The target was a 4Fe-4S dicluster domain-containing protein from Archaea.

Target sequence: MTFIVRPVHVERCISCFSCVFACSRRTGHVDLGHAALRIKTTPPPIAGGSGGNFVIVMCRACKEPVCLGACEYDAMKPRPGGGVIINSQKCVGCGKCADACPLSAIFIDSARQKAVVCVHCGECVEWCPHKILVKEEVGKQ

Starting minibinder: SDFYRIRERAERFMEEIGYASEREKRRLAREMIRFLERYLNSKDEDIRIFARPMYKLLLDYLNN

The two are predicted to dock like this:
């Protein structure tokens, strides 16, 4: 069975970075260039209100990913269950896939000159204190 | 408030660790653990929820 990871209760986010750090260390080393998600602040919903809310920016596992069509180096293939997988040996970090993603959920690791995208492994799900992220089976929606 | 202080410190930690060598990453993680220790039993539930998972995650990192 194939799974995807997605945020379901982003209003609960406290920007603790546990999910980002967990993602960054999944290879046994902490490397923020490997982190495939970000936490961003949104503006307050009303002018002059208190601080903004947070959003989790990560790949949403598109069934027909437009980022595939943007790659000119044959460095991407469809991920089973949705989204894409990047072949780092072919990727040159040009950023065309990141520009094409409507959610801006593909990141460029400038130190390695490679694109980074979530592969839906679920490591971040285990560490979110508010259970904002869930691991869902594909086809059971 | 303590919530924003902790969040700001965590944000700086994430930035610093991004530029660090592996030895420096482990040192920064130990420093962040010491910072979080004062908040693990905070009377503010939101503070505990912030601090405890990151603390455990950093310990897990250092033990591997």

Every structure and outcome here is a computed prediction, and none was measured in a lab.

In trial 1, binding was evaluated for A10Y, which was predicted to neither help nor hurt. The alanine, on binder helix 1, only grazed target C16 and F17, while tyrosine packed against both. However, binder E11 lost its contact with target F17 and binder M14 lost target V20, so the ring may simply have traded some contacts for others. The starting design remained the running best.

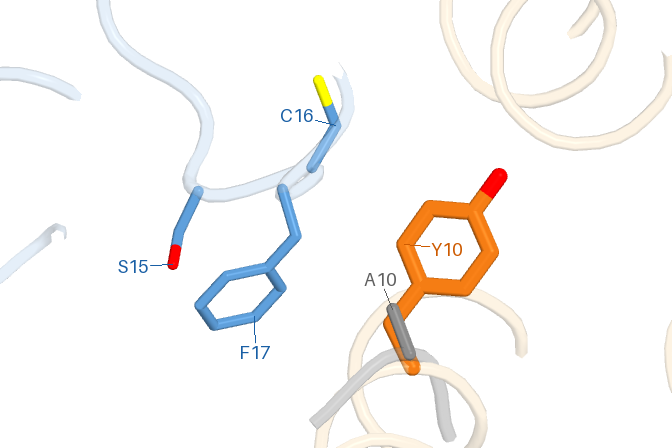
A10Y beside target S15, C16 and F17, with the old side chain in gray, the new one in orange and target residues in blue. Dashes in these pictures mark polar contacts in a single prediction; the discussion ignores those that don't recur across predictions.

Adding D46Y in trial 2 was expected to make binding no different. On helix 3, the aspartate had hardly reached target I14, whereas tyrosine rested against target H130. Nearby, binder F50 came off target I14 and binder P53 came off target P129, which may have cancelled the gain. The mutation was dropped.

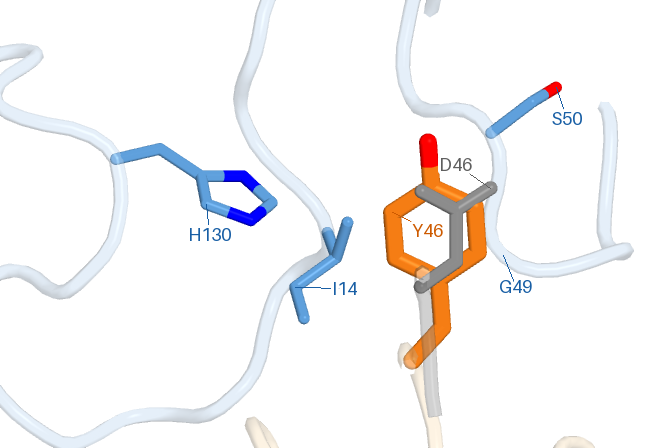
D46Y with target I14, G49, S50 and H130.

Following F50Y/L57W in trial 3, the target was predicted to be bound worse than by the running best. On helix 3, F50 had covered target I14, S15 and C16, and L57 had sat against target S18, F21, A22 and W127. The variant could not be placed reliably, leaving no new contacts to interpret. Tryptophan may have been too bulky, but neither mutation was tested alone.

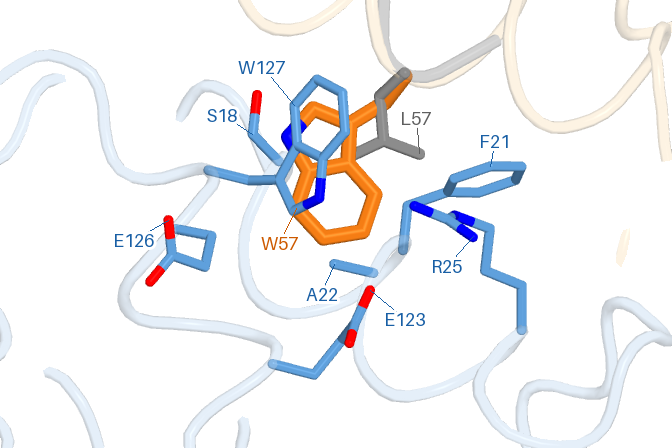
L57W laid onto the earlier design's pose, with target residues including S18, F21, A22 and W127.

Trial 4 evaluated I17A, which helped predicted binding greatly. Isoleucine on helix 1 had leaned on target loop residues V30 and L32, while alanine touched target D31. Binder M14 gained a backbone-to-backbone hydrogen bond with target L32, and binder F13 reached target V30. A plausible reading is that the branched side chain had held the helix away from the loop, and trimming it let the backbones meet. This became the running best.

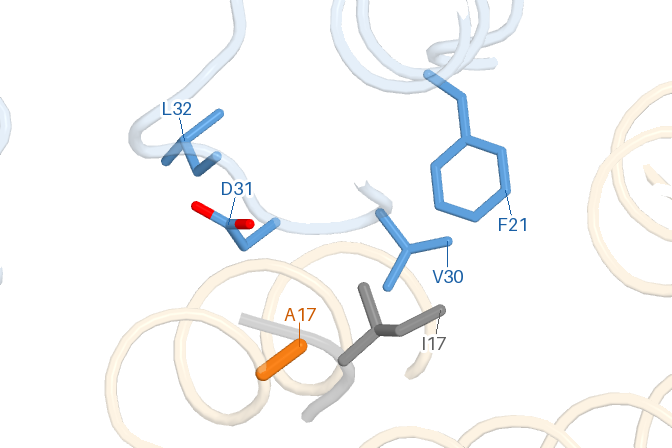
I17A among target F21, V30, D31 and L32.

Adding I49M in trial 5 left modelled binding about the same. Isoleucine on helix 3 had contacted target I14 and P129, and methionine kept P129 while exchanging I14 for target H130. That looked like an even swap between hydrophobic side chains, and I49 stayed.

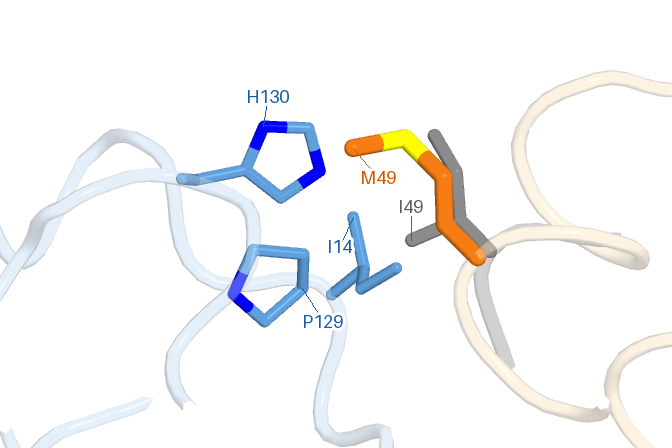
I49M near target I14, P129 and H130.

Following E11D/D46A in trial 6, computed binding was far worse than for the running best. Binder position 11 still lay against target F17, and position 46 still only brushed target I14. The binder even gained contacts elsewhere, so the contacts did not explain the drop, and this pair alone could not show which mutation was responsible.

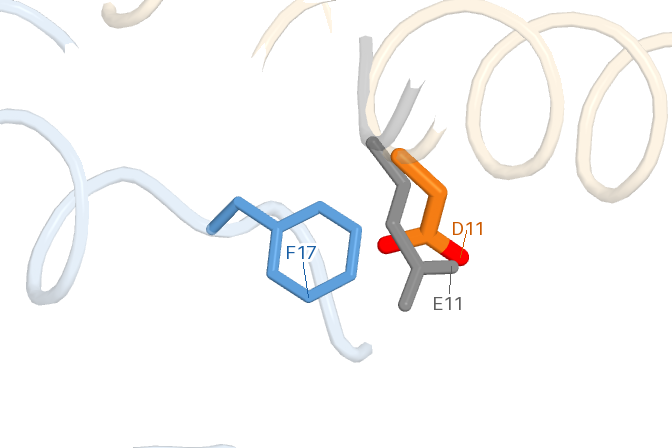
E11D beside target F17.

In trial 7, binding was evaluated for Y61Q, which hurt it badly in the prediction. The helix 3 tyrosine had packed against target R25 and V30. Glutamine instead touched target H29 and hydrogen-bonded to the V30 backbone, while binder F13 lost target F21 and V30, and binder A17 lost target D31. The ring probably supported packing across this region in a way a hydrogen bond could not replace.

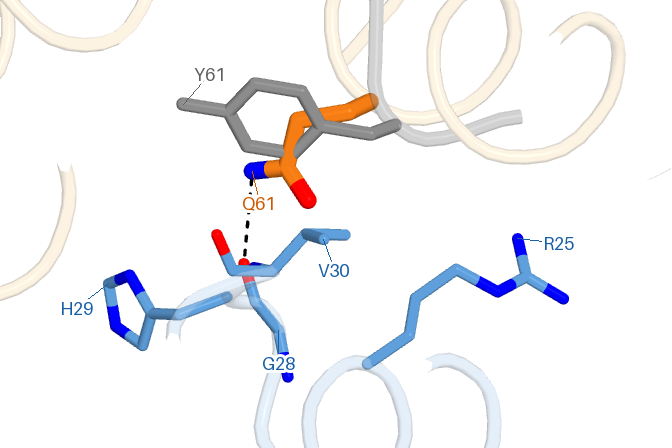
Y61Q with target R25, G28, H29 and V30.

Adding E11G in trial 8 was expected to weaken binding. Glutamate had lain against target F17, which glycine scarcely reached. Although glutamate is charged, its methylene groups can pack on an aromatic ring. Losing that surface, along with glycine's tendency to destabilize helices, could account for the result.

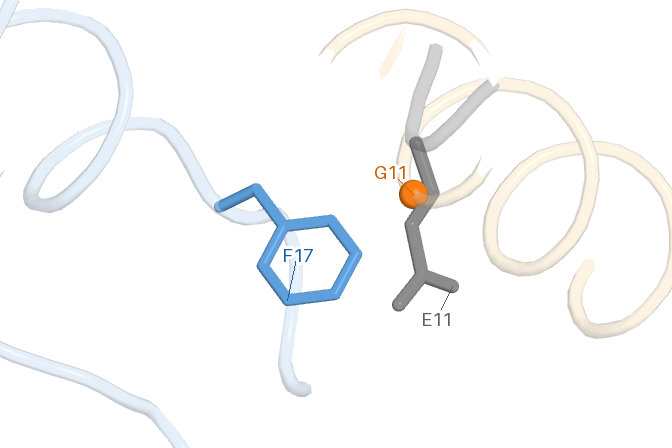
E11G next to target F17.

Following E15Q/F50Y in trial 9, the target was modelled as less well bound than by the running best. Binder position 15 stayed marginal to target L32. At binder position 50, tyrosine kept phenylalanine's contact with target C16 and added packing on target S15 and a hydrogen bond to its backbone. Meanwhile, binder R7 lost target F17 and binder I49 lost target I14. F50Y had now appeared in two losing pairs, making it suspect without isolating it.

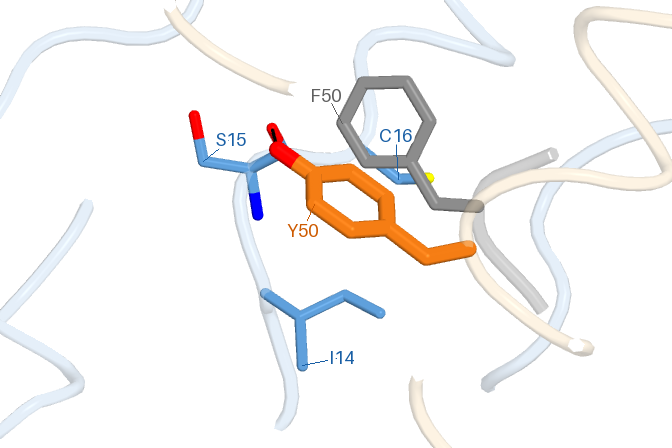
F50Y beside target I14, S15 and C16.

Trial 10 evaluated F3M/F50M, which helped predicted binding. The methionines kept their predecessors' partners, target I14 for binder position 3 and target C16 for position 50. Binder M14 gained target V30 and D31, though binder R7 lost a hydrogen bond to target S15. Flexible chains may have settled against this loop more easily than rigid rings. The credit belonged to the pair, and both were carried forward.

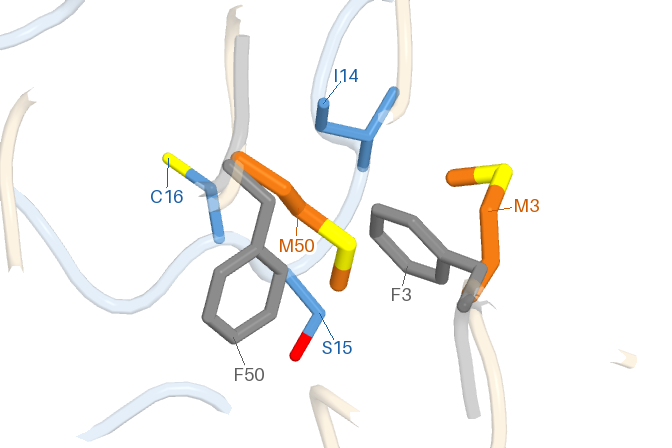
F3M and F50M with target I14, S15 and C16.

Adding A10I in trial 11 was predicted to make binding tighter. In the running best, the alanine only skimmed target F21. Isoleucine packed against target F17, and binder M54 gained that ring too. Since tyrosine had also reached F17 without benefit, albeit in an earlier background, a medium aliphatic side chain seemed to fill the space without displacing its neighbors. A10I joined the running best.

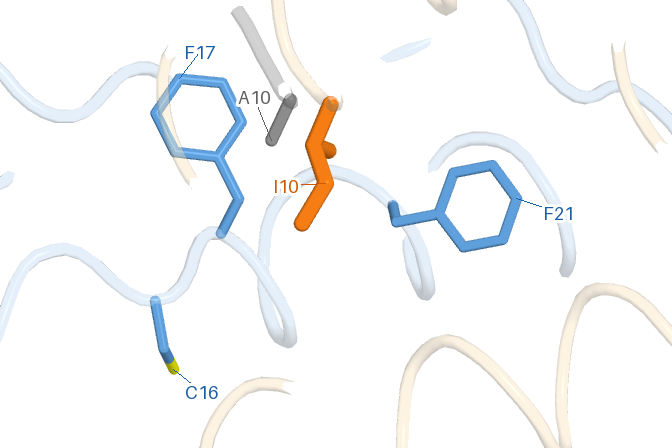
A10I near target C16, F17 and F21.

Following M54W in trial 12, the target was expected to be bound about as well as by the running best. Tryptophan on helix 3 kept methionine's contacts with target F17 and F21 and added a hydrogen bond to the target C16 backbone. The backbone of binder G18 lost its hydrogen bond to target R112, perhaps offsetting that gain. M54 was retained.

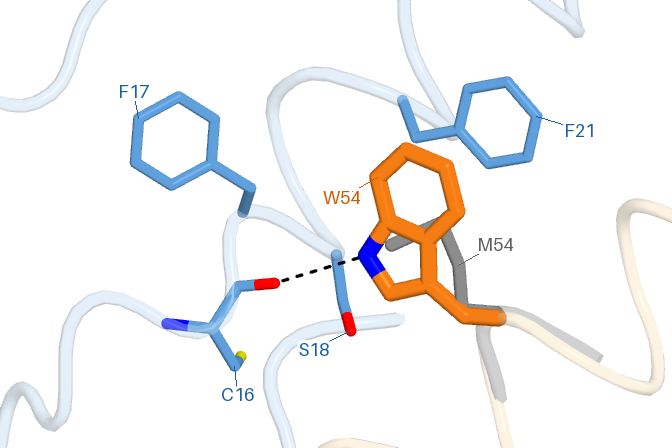
M54W among target C16, F17, S18 and F21.

In trial 13, E11D was evaluated alone, and it hurt computed binding severely. Aspartate touched target F17 as glutamate had, while binder M14 lost target D31, a small change for so large a drop. Aspartate holds its charge closer to the backbone and suits helices less well, either of which might have mattered. The result also pointed to E11D as the likely problem in trial 6.

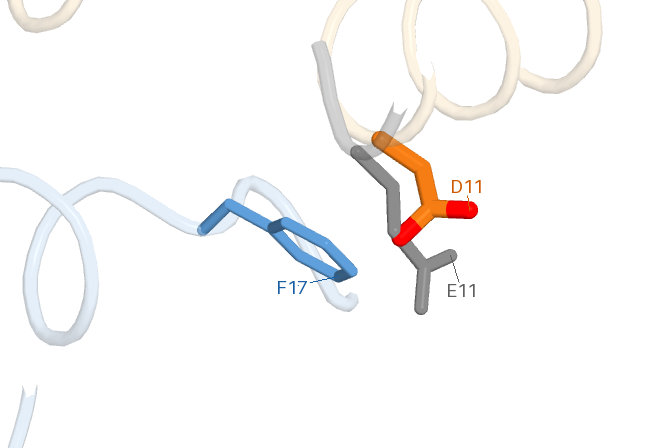
E11D shown with target F17.

Adding L57M in trial 14 tightened modelled binding. Leucine had contacted target F21, A22, R25 and W127, and methionine kept them all while also reaching target S18. Its longer, unbranched chain presumably followed this helical surface more closely, without the bulk of the tryptophan in trial 3. The running best now carried L57M as well.

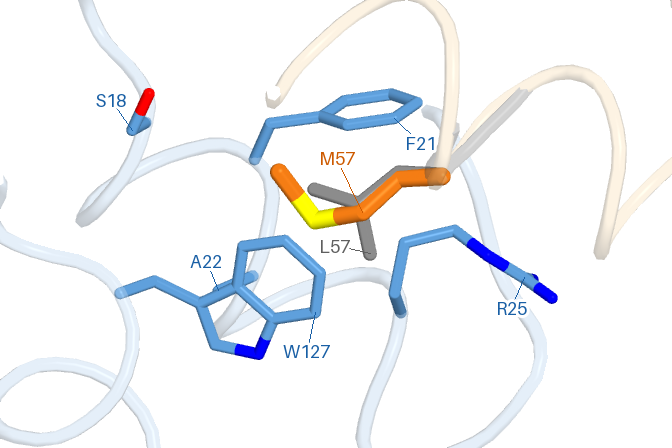
L57M with target S18, F21, A22, R25 and W127.

Following Y61W in trial 15, predicted binding was worse than for the running best. Tryptophan kept target V30 and hydrogen-bonded to the target G28 backbone, but gave up tyrosine's packing on target R25. Glutamine had made a similar trade, suggesting that a ring lying against the arginine was worth more than a new hydrogen bond to the loop.

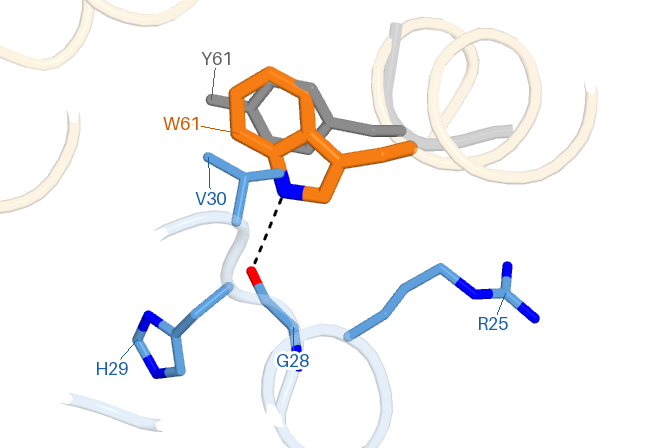
Y61W beside target R25, G28, H29 and V30.

Trial 16 evaluated M54E, which was predicted to hurt binding. Glutamate preserved the contact with target F21 and hydrogen-bonded to the target S18 backbone, while binder G18 lost its bond to target R112. M54W had lost that same bond at no net cost, so the likelier penalty was placing a charge against an aromatic patch.

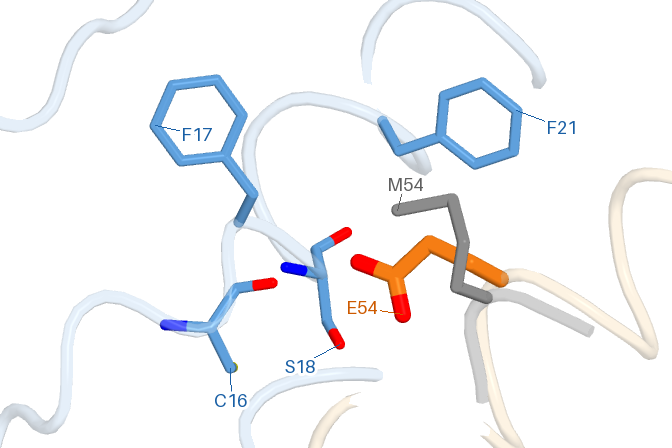
M54E near target C16, F17, S18 and F21.

Adding A17Y/M57L in trial 17 was expected to make binding far weaker. Binder A17 had sat against target D31 and binder M57 against target S18, F21, A22, R25 and W127, but the variant gave no trustworthy bound arrangement. M57L merely restored the leucine of the previous running best, so A17Y was probably the main cause, consistent with there being little room beside the target loop.

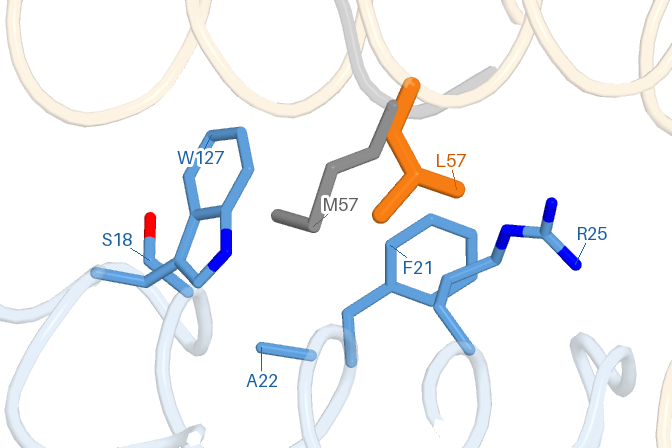
M57L laid onto the earlier design's pose, with target S18, F21, A22, R25 and W127.

Following D46A in trial 18, the target was modelled as bound about as well as by the running best. Aspartate and alanine both made only glancing contact with target I14. Together with D46Y, this suggested a tolerant edge position and further implicated E11D in trial 6. D46 stayed.

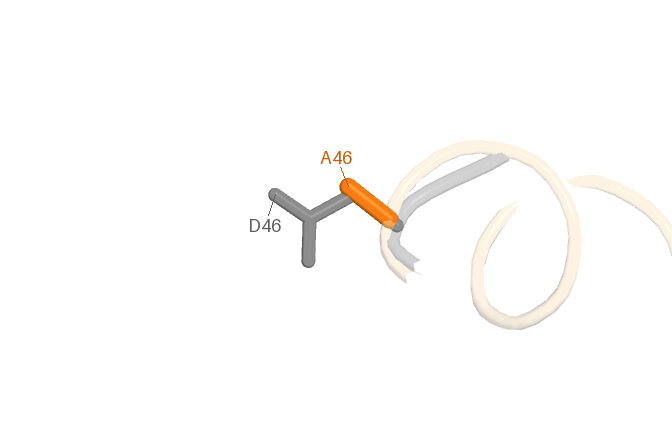
D46A, with no target residue close enough to be drawn.

In trial 19, binding was evaluated for M14Q, which weakened it in the prediction. Methionine had packed against target V20, F21, D31 and L32. Glutamine kept F21, L32 and the backbone hydrogen bond to L32 but lost V20 and D31, and binder M3 came off target I14. A polar amide probably suited this largely hydrophobic site less well, despite its similar length.

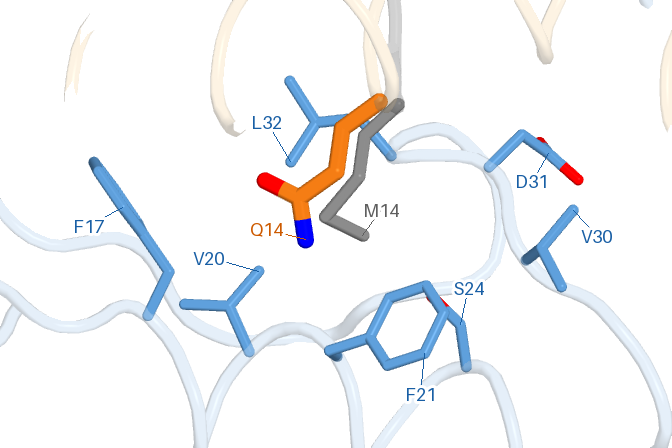
M14Q among target residues including V20, F21, D31 and L32.

The best design overall was the one from trial 14, carrying F3M/A10I/I17A/F50M/L57M. Its interface was modelled with confidence, and its predicted binding was far better than the starting design's.

Final sequence: SDMYRIRERIERFMEEAGYASEREKRRLAREMIRFLERYLNSKDEDIRIMARPMYKMLLDYLNN

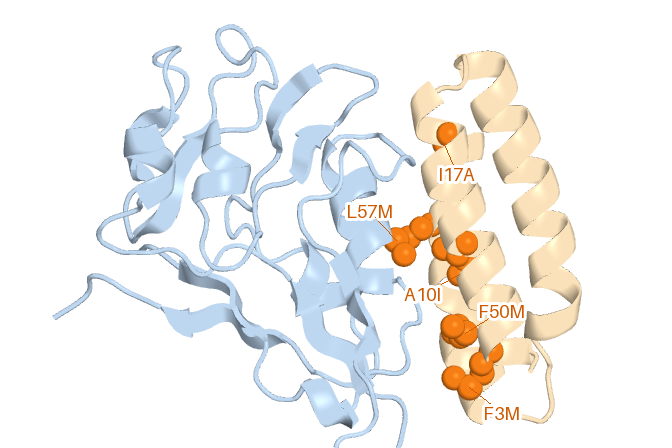
The whole final complex, with the target in pale blue, the binder in pale orange and side chains that differ from the start as orange spheres.

For this target, the predictions favored hydrophobic coverage of its F17 and F21. Binder R7, I10 and E11 surrounded F17, while binder F13, M14, M54, M57 and L58 surrounded F21. On the binder, isoleucine was preferred at 10, glutamate at 11, and methionine at 14 and 57, as well as at 3 and 50 when changed together. Position 17 did best as a small alanine, apparently letting the binder M14 backbone pair with target L32. Position 61 favored tyrosine against target R25 and V30, beside the salt bridge from binder D60 to R25. Binder positions 46 and 49 tolerated the substitutions tried.

The predictions argued against bulk at binder position 17, shortening E11, putting a polar or charged group in place of M14 or M54, and replacing Y61. New side-chain hydrogen bonds to the target backbone repeatedly brought no predicted gain, so the favored approach was to fit side-chain size and shape to the surface and preserve the hydrophobic packing.